# Tuning a minibinder against a HEPN domain protein

A surface rich in tyrosine, asparagine and glutamine poses an awkward chemical problem. Its rings and carbon chains can be buried against nonpolar groups, but its hydroxyls and amides need hydrogen-bond partners once water is pushed away. This was the character of a largely helical site on a HEPN domain-containing protein from Halanaerobium.

Target sequence: MAAEKEHLKQAWHNTILSKELSDQKQVHYRDWIITVSFYAALHFVEAWLSTTEMVSAVKYKNSNNVKESIHKIRSDLVKKNTDRRTAHSYKQLYTMSMQARYLMNNGAITTYNYFDNSDAERAVSDYLVNIISYFNYNDSQDEFEISDILN

Starting binder, a helical miniprotein of 73 residues: GALADFERMLEEAGDDEDDLEILEKSLQDPKFVKAFFEGAAEEGGKGPFSKEEIEKYVAEMIEEIRARRAKLQ

A model of the two together, with the target as the first chain:
Amino acid sequence: MAAEKEHLKQAWHNTILSKELSDQKQVHYRDWIITVSFYAALHFVEAWLSTTEMVSAVKYKNSNNVKESIHKIRSDLVKKNTDRRTAHSYKQLYTMSMQARYLMNNGAITTYNYFDNSDAERAVSDYLVNIISYFNYNDSQDEFEISDILN
Amino acid sequence: GALADFERMLEEAGDDEDDLEILEKSLQDPKFVKAFFEGAAEEGGKGPFSKEEIEKYVAEMIEEIRARRAKLQ
């Protein structure tokens, strides 16, 4: 419960930032929109995990002596416990976030050349929305006063 | 340069199988490769890279990633 709320706080903070950046339509924000959207989704997933016996991806890894990375475990838990659209959305956000991170270190222009605005828009307005909707967290938005930012 | 940029990507992926798999598959995508080498050329001033140079570097990068993934097995 306390962990769920702390994860939802972070998830909505990231969601608001990503939506604001996306609304600006700036070409140099694509990597940030994608990255922040992925971490929003990660925190929505962790909020959901905190309401289950799994508790978190870290707790699940430790309790089951799983060798795989935390990111793999979390992605697998989403795949096993949700539907195909939700699992696809999370995998896409993860993959795009890693690609953005790989290209970011090569200079600012590199992510602009790989991702277009529709990729960034899809991250925040399609994939992230699918995650929020599946876990039924739309109603939590008002609790964290996100509406004041989204005017 | 291109090799320095690849070393940073490899350091970012570390020993994480999923991160390494994403990097390997990305290097198999011509669009990703094009963006990578265009960025490396602009950053380092060493370019443009020929198609043959790109293919050679990409093959070497993929073999390095595969070697790392094999060690995680």

Every structure and every effect on binding described here was computed, not measured. Each variant was built on the baseline, meaning the best design up to that point, and compared with it. All mutations were in the binder.

## The helices and loops facing the tyrosines

The first variant put glutamine in place of Asp5, isoleucine in place of Glu12, valine in place of Ala35 and arginine in place of Ala67. On the target, Asp5 had rested against Asn106, Glu12 against Tyr102 and its salt-bridge partner Arg101, and Ala35 against Asn113 and Tyr114. Ala67 lay off the interface. The model suggested higher affinity than before, and this became the baseline.

Gln5 hydrogen-bonded to the target's Asn106, Ile12 kept both neighbors without the salt bridge, and Val35 also reached the target's Leu103. Added nonpolar burial may have helped, though no mutation could be credited alone.

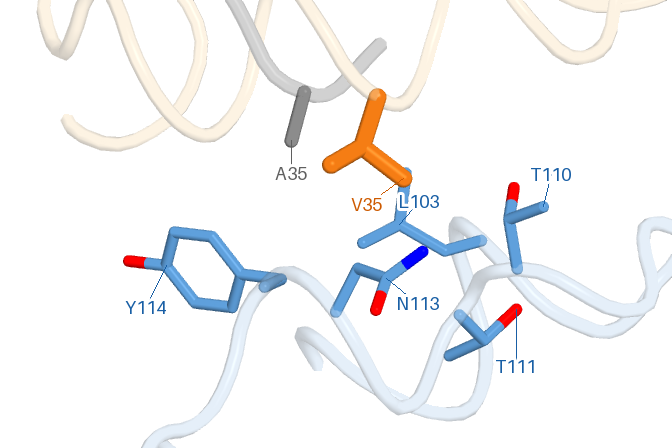
Valine in place of Ala35 near the target's Leu103, Asn113 and Tyr114, with the old side chain gray, the new one orange and target residues blue. Each close-up shows one of several predicted models, with close polar atoms joined by dashes; the discussion ignores those that don't recur across predictions.

Next came isoleucine in place of Met9, which lay against the target's Tyr102, and asparagine in place of Phe36, which grazed the target's Leu103. By prediction, this variant should bind far less tightly than the baseline. It could not be placed reliably on the target. Branched isoleucine may have fitted the ring less well than flexible methionine, or losing phenylalanine may have loosened the binder's core.

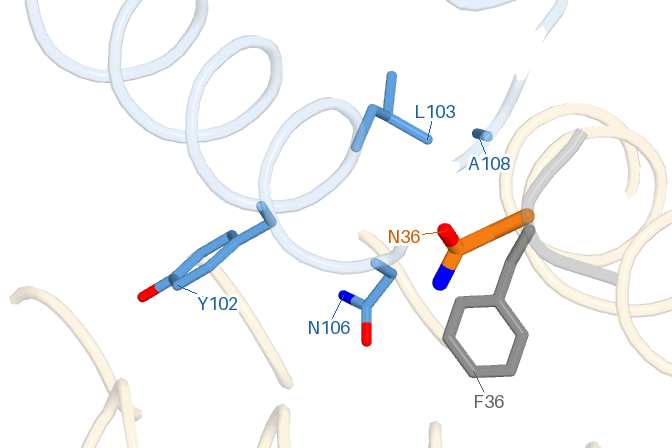
Asparagine in place of Phe36, with the target's Tyr102, Leu103 and Asn106.

Another variant had glutamate in place of Asp16, glycine in place of Ile22, and leucine in place of both Lys31 and Phe32. Asp16 had hydrogen-bonded to the target's Ser69 and Lys31 to the backbone of its Tyr114. Ile22 had covered the target's Tyr94, Thr95 and Met98, and Phe32 its Gln99, Leu103 and Tyr114. It seemed from the calculation that affinity fell steeply. No trustworthy complex emerged, perhaps because so many anchors were disturbed together.

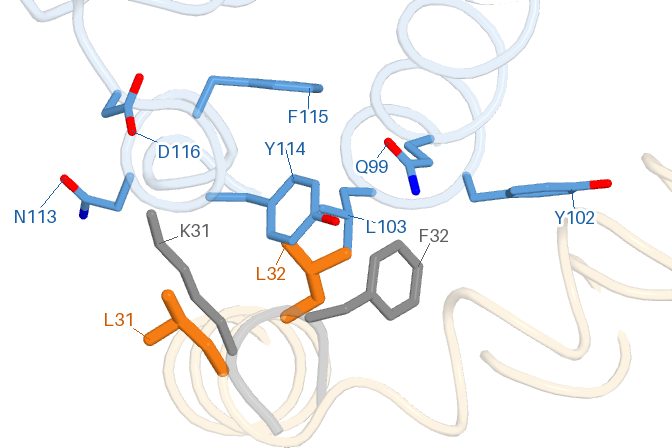
Leucine in place of Lys31 and Phe32, overlaid on the earlier pose near the target's Gln99, Leu103 and Tyr114.

Glutamine in place of Ile12, which leaned on the target's Arg101 and Tyr102, was paired with proline in place of Glu43, which brushed the target's Asn106. The modelled interface was plausibly less stable. Gln12 retained only Tyr102, Pro43 made no lasting contact, and the binder's Asp19 lost the target's Met98. An amide probably covered this patch less well, and proline may have distorted helix 3.

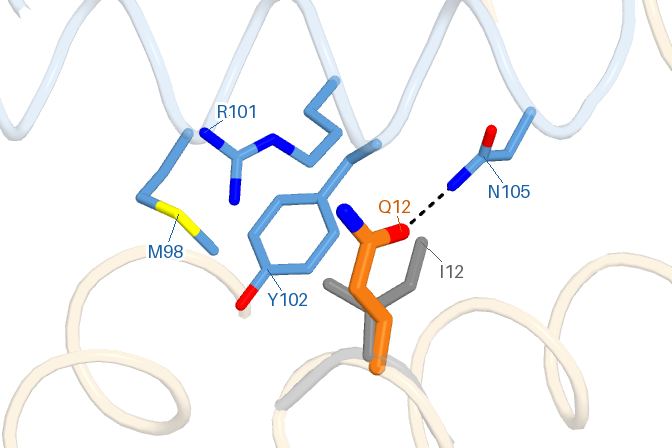
Glutamine in place of Ile12, beside the target's Arg101 and Tyr102.

Serine in place of Asp16 and leucine in place of Ser26 altered the hydrogen-bond partners of the target's Ser69 and Gln99, respectively. Were these mutations adopted, the target was expected to be held far more weakly. The binder found no dependable position. Serine has less reach than aspartate, and leucine's side chain cannot hydrogen-bond, so both links may have been lost.

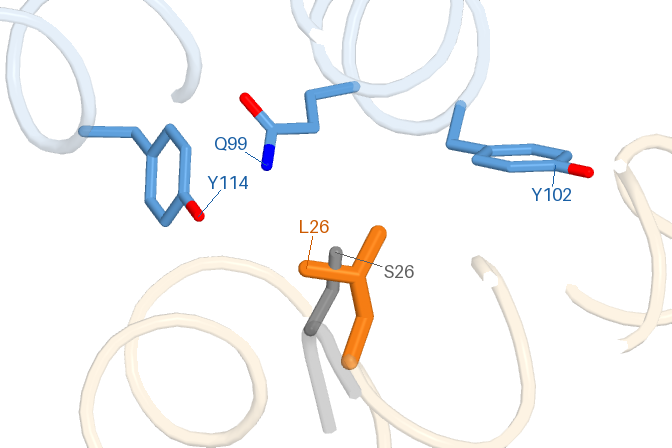
Leucine in place of Ser26, near the target's Gln99, Tyr102 and Tyr114.

Histidine in place of Leu23, which sat against the target's Tyr102, came with glutamine in place of Asp29, a loop residue hydrogen-bonded to the target's Tyr114. The model suggested much lower affinity and left the binding geometry uncertain. A polar ring may have been costly to bury, or the longer, neutral glutamine may have missed the hydrogen bond.

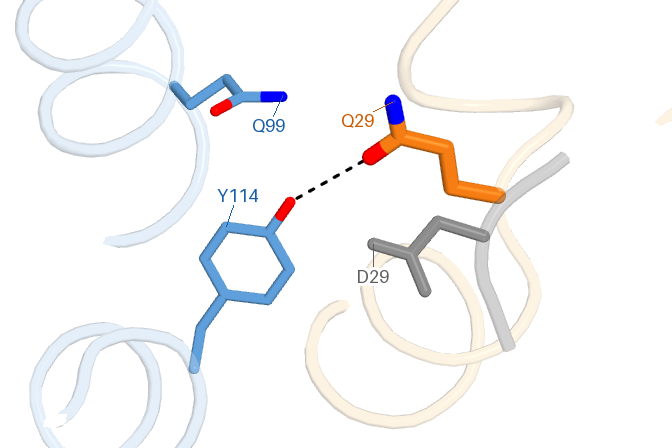
Glutamine in place of Asp29, with the target's Gln99 and Tyr114.

Glutamine in place of Arg8 and valine in place of Leu20 changed residues that only skimmed the target's Asn105 and Tyr102, respectively. This variant should, by the computation, bind less tightly than the baseline. Both light contacts survived, and the binder's Asp18 gained one with the target's Tyr94, so the contacts did not explain the decline.

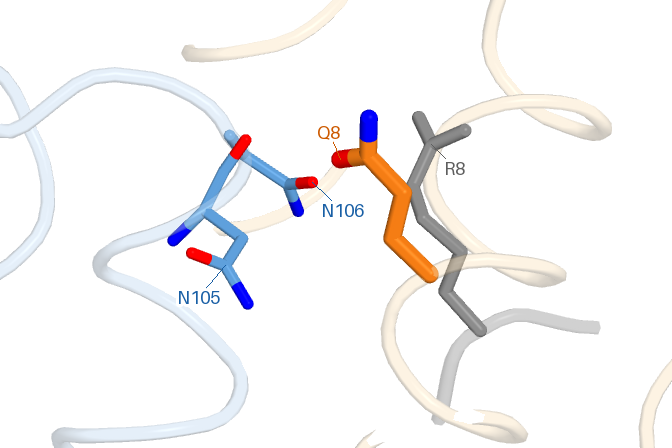
Glutamine in place of Arg8, near the target's Asn105 and Asn106.

Glycine in place of Ala13, which touched the target's Tyr102, accompanied glutamine in place of Asp16, the partner of its Ser69. Predicted affinity appeared much lower, and no credible arrangement was found. Glycine removes a methyl group and tends to loosen helices. Serine, glutamate and glutamine at position 16 had all fared badly, hinting that aspartate's short carboxylate mattered, although none was tested alone.

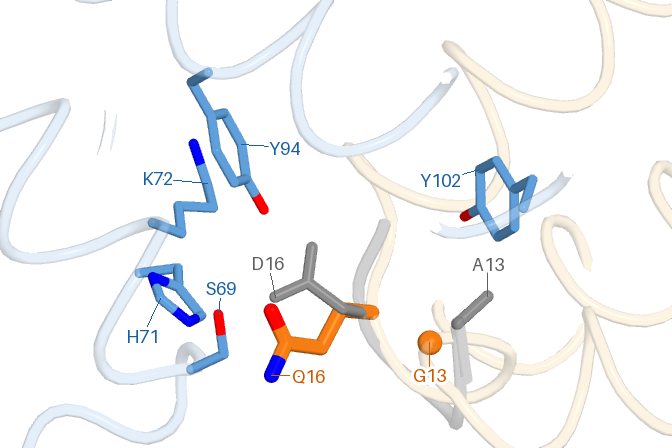
Glycine in place of Ala13 and glutamine in place of Asp16, overlaid on the earlier pose near the target's Ser69 and Tyr102.

## The Lys72 side, the Asn106 side and the ground between

Isoleucine in place of Asp18, which formed a salt bridge with the target's Lys72, was combined with tyrosine in place of Phe49, a loop residue away from the target. The computed interface was plausibly more stable, and both mutations entered the baseline.

Ile18 nestled against the target's His71, Lys72 and Tyr94, while Tyr49 stayed off the interface. Lysine has a long hydrocarbon stem, and covering it along with a tyrosine ring may have been worth more than a salt bridge competing with water.

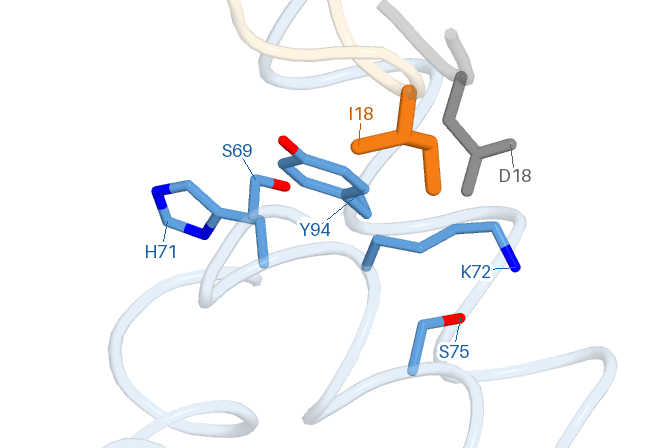
Isoleucine in place of Asp18, among the target's His71, Lys72 and Tyr94.

The following variant carried asparagine in place of Gln5, leucine in place of Phe36, alanine in place of Gly39 and aspartate in place of Glu43. All bordered the target's Asn106: Gln5 lay against it, Phe36 hydrogen-bonded to it through the backbone, and the others touched it lightly. If adopted, these were predicted to give a far weaker hold. The binder's placement became unreliable. As with asparagine at position 36, losing the ring may have unsettled helix 3, but the cause was not isolated.

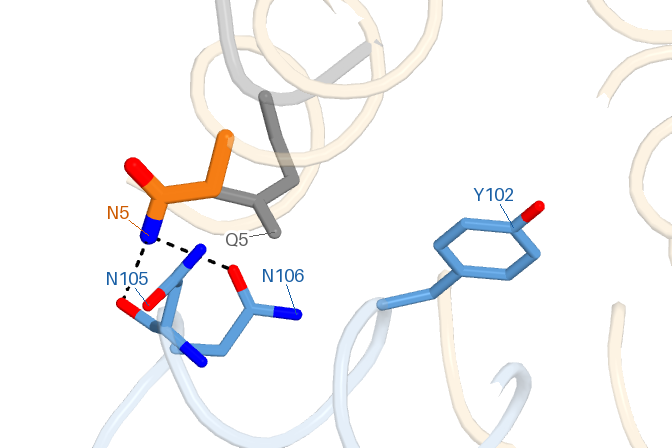
Asparagine in place of Gln5, near the target's Asn105 and Asn106.

Valine in place of Ile22, which spanned the target's Tyr94, Thr95 and Met98, came with glutamine in place of Glu43, at the fringe of its Asn105 and Asn106. The model suggested lower affinity. Gln43 kept those faint contacts, but Val22 reached only Thr95. One carbon shorter, valine probably left the space underfilled, in keeping with the poor showing of the glycine variant.

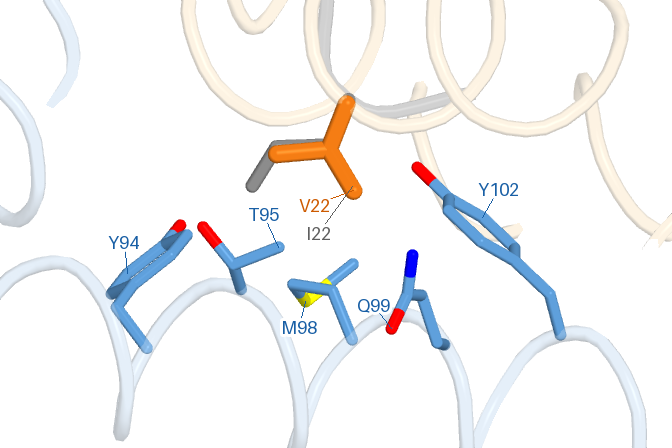
Valine in place of Ile22, facing the target's Tyr94, Thr95 and Met98.

Valine in place of Ala13, beside the target's Tyr102, was tried with glutamine in place of Glu42, which had no regular target partner. This variant was expected to bind far less tightly. Val13 still met Tyr102, and Gln42 grazed the target's Ile109. The binder's Phe32 gained Tyr102, but its Ile12 lost that ring and its Asp19 lost the target's Met98. The extra bulk may have shifted the helices; considering the glycine variant too, alanine seemed the best fit.

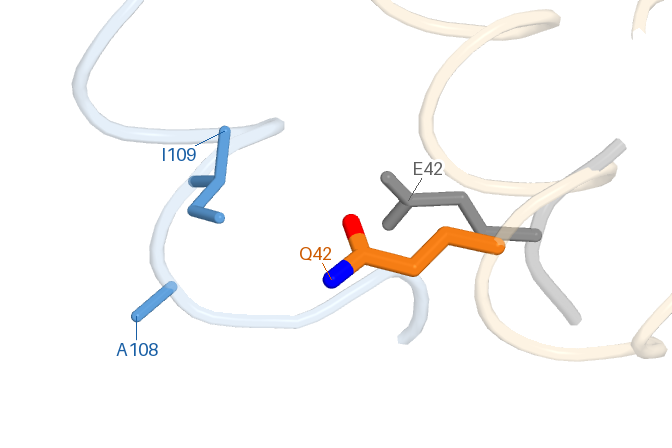
Glutamine in place of Glu42, near the target's Ala108 and Ile109.

Leucine in place of Ile12, Ile18 and Phe32 was then joined by proline in place of Glu43. On the target, Ile12 had contacted Arg101 and Tyr102; Ile18, His71, Lys72 and Tyr94; and Phe32, Gln99, Leu103 and Tyr114. Glu43 had skimmed Asn105 and Asn106. It seemed that computed affinity dropped sharply.

Each leucine kept the same neighbors, although Pro43 lost touch and the binder's Val35 left the target's Leu103. These modest changes hardly explained so large a fall. Side-chain shape or strain from proline may have contributed.

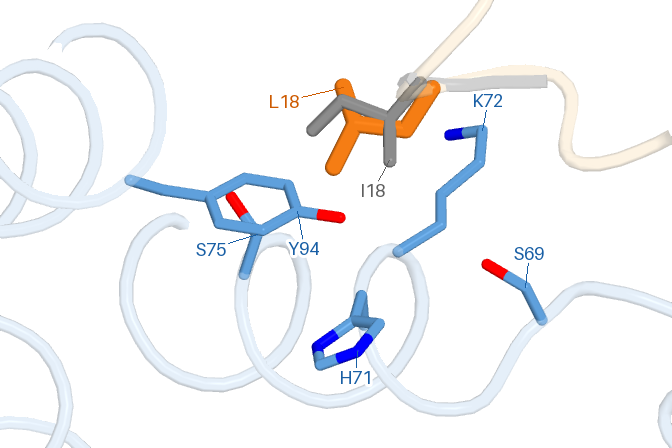
Leucine in place of Ile18, with the target's His71, Lys72 and Tyr94.

Methionine in place of Ile12, next to the target's Arg101 and Tyr102, was paired with valine in place of the binder's outlying Leu72. The predicted interface was plausibly less stable. Met12 kept both partners and added the target's Asn105, while Val72 remained remote. Wider contact thus did not guarantee a gain, perhaps because a flexible chain costs more to immobilize than compact isoleucine.

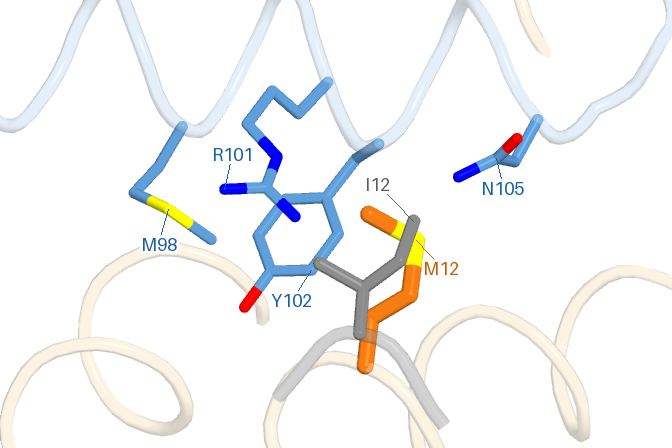
Methionine in place of Ile12, near the target's Arg101, Tyr102 and Asn105.

Alanine in place of Gln5 and valine in place of Ala40 both concerned the target's Asn106, which met Gln5 and hydrogen-bonded to the backbone of Ala40. Were they adopted, the model expected the target to be held about equally tightly, so the baseline stood. Both new residues only brushed Asn106, while the binder's Phe36 settled against it, possibly compensating. The binder's Glu17 also came near the target's like-charged Glu68.

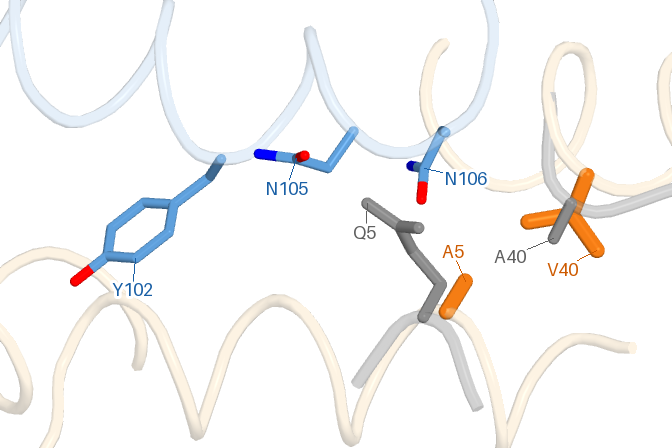
Alanine in place of Gln5 and valine in place of Ala40, around the target's Asn106.

## The outer scaffold and the binding face

Alanine went in place of both Gly47, in a loop, and Glu63, in helix 4. Neither had been in steady contact with the target. The model suggested higher affinity than before, and the pair was carried forward. Neither alanine engaged the target, so contacts offered no explanation. A stiffer loop or steadier helix may have helped the binder keep its shape.

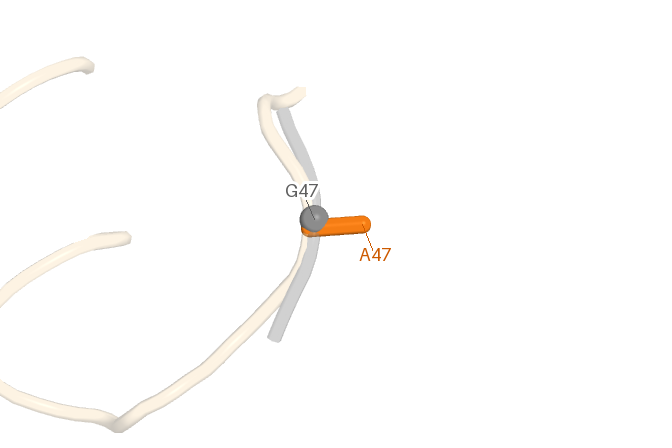
Alanine in place of Gly47, with no target residue close enough to be drawn.

Aspartate in place of Ile18, now resting on the target's Lys72 and Tyr94, restored the starting residue, alongside alanine in place of the binder's distant Lys71. This variant should bind less tightly, according to the prediction. Asp18 touched only Lys72, without a salt bridge, and Ala71 touched nothing. The binder's Gln5 and Phe36 also lost interactions with the target's Asn106. This reversal strengthened the inference that isoleucine suited position 18.

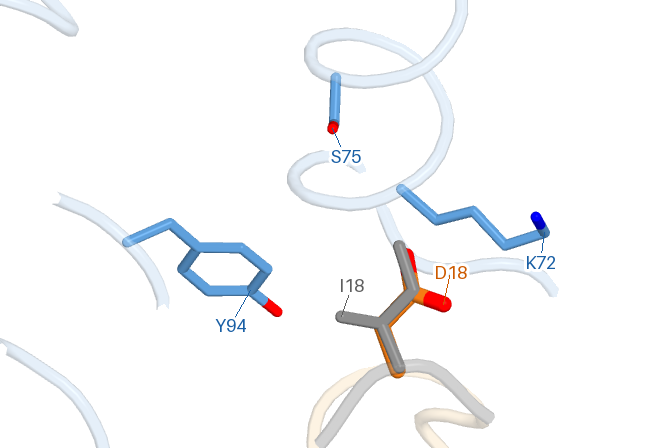
Aspartate in place of Ile18, near the target's Lys72, Ser75 and Tyr94.

A further variant had valine in place of Ile12, phenylalanine in place of Leu23, lysine in place of Phe32 and leucine in place of Glu42. On the target, Ile12 had met Arg101, Tyr102 and Asn105; Leu23, Tyr102; and Phe32, Gln99, Leu103 and Tyr114. Glu42 had grazed Ile109 and Thr110. Modelled affinity appeared far lower, with no convincing bound structure. Burying a charge at position 32 or crowding position 23 could each have been responsible.

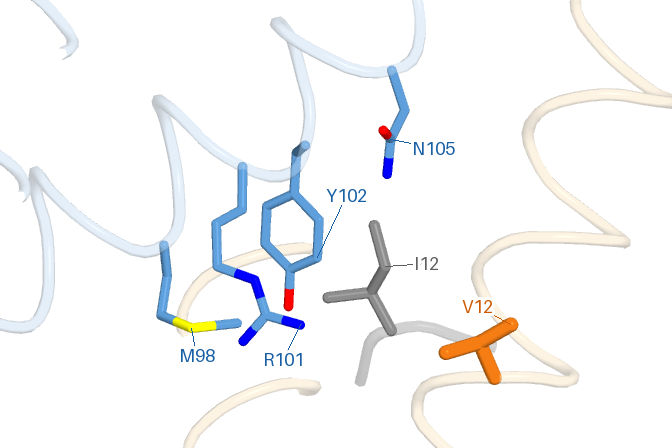
Valine in place of Ile12, overlaid on the earlier pose near the target's Arg101, Tyr102 and Asn105.

## What the target's surface favored

The best design carried Gln5, Ile12, Ile18, Val35, Ala47, Tyr49, Ala63 and Arg67. It was predicted to bind far better than the start, with a confidently modelled interface.

Final sequence: GALAQFERMLEIAGDDEIDLEILEKSLQDPKFVKVFFEGAAEEGGKAPYSKEEIEKYVAEMIAEIRRRRAKLQ

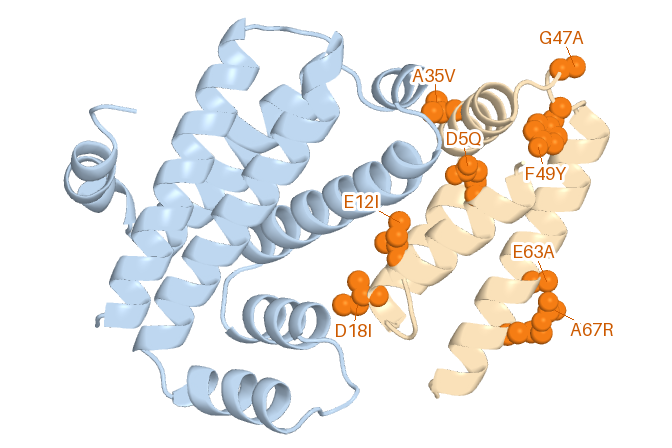
The final complex, with the target pale blue, the binder pale orange and side chains that differ from the start as orange spheres.

The predictions favored closely fitted nonpolar side chains over the target's tyrosines. The binder's Met9, Ile12, Ala13 and Leu23 surrounded the target's Tyr102. Ile18 covered the target's Lys72 and Tyr94, Ile22 filled the space by its Thr95 and Met98, and Phe32 and Val35 met its Leu103 and Tyr114. At positions 12 and 18, isoleucine was preferred even to a salt-bridging acid.

The favored designs also kept polar anchors: Asp16 to the target's Ser69, Asp19 to its Tyr94 and Tyr102, Ser26 to its Gln99, Asp29 and Lys31 to its Tyr114, and the Phe36 backbone to its Asn106. Position 5 appeared able to tolerate a small side chain.

Since mutations always came in groups, these preferences remained inferences. The predictions argued against shrinking Ile22, resizing Ala13, replacing the rings of Phe32 and Phe36, disturbing the hydrogen-bonding side chains, or putting proline in helix 3.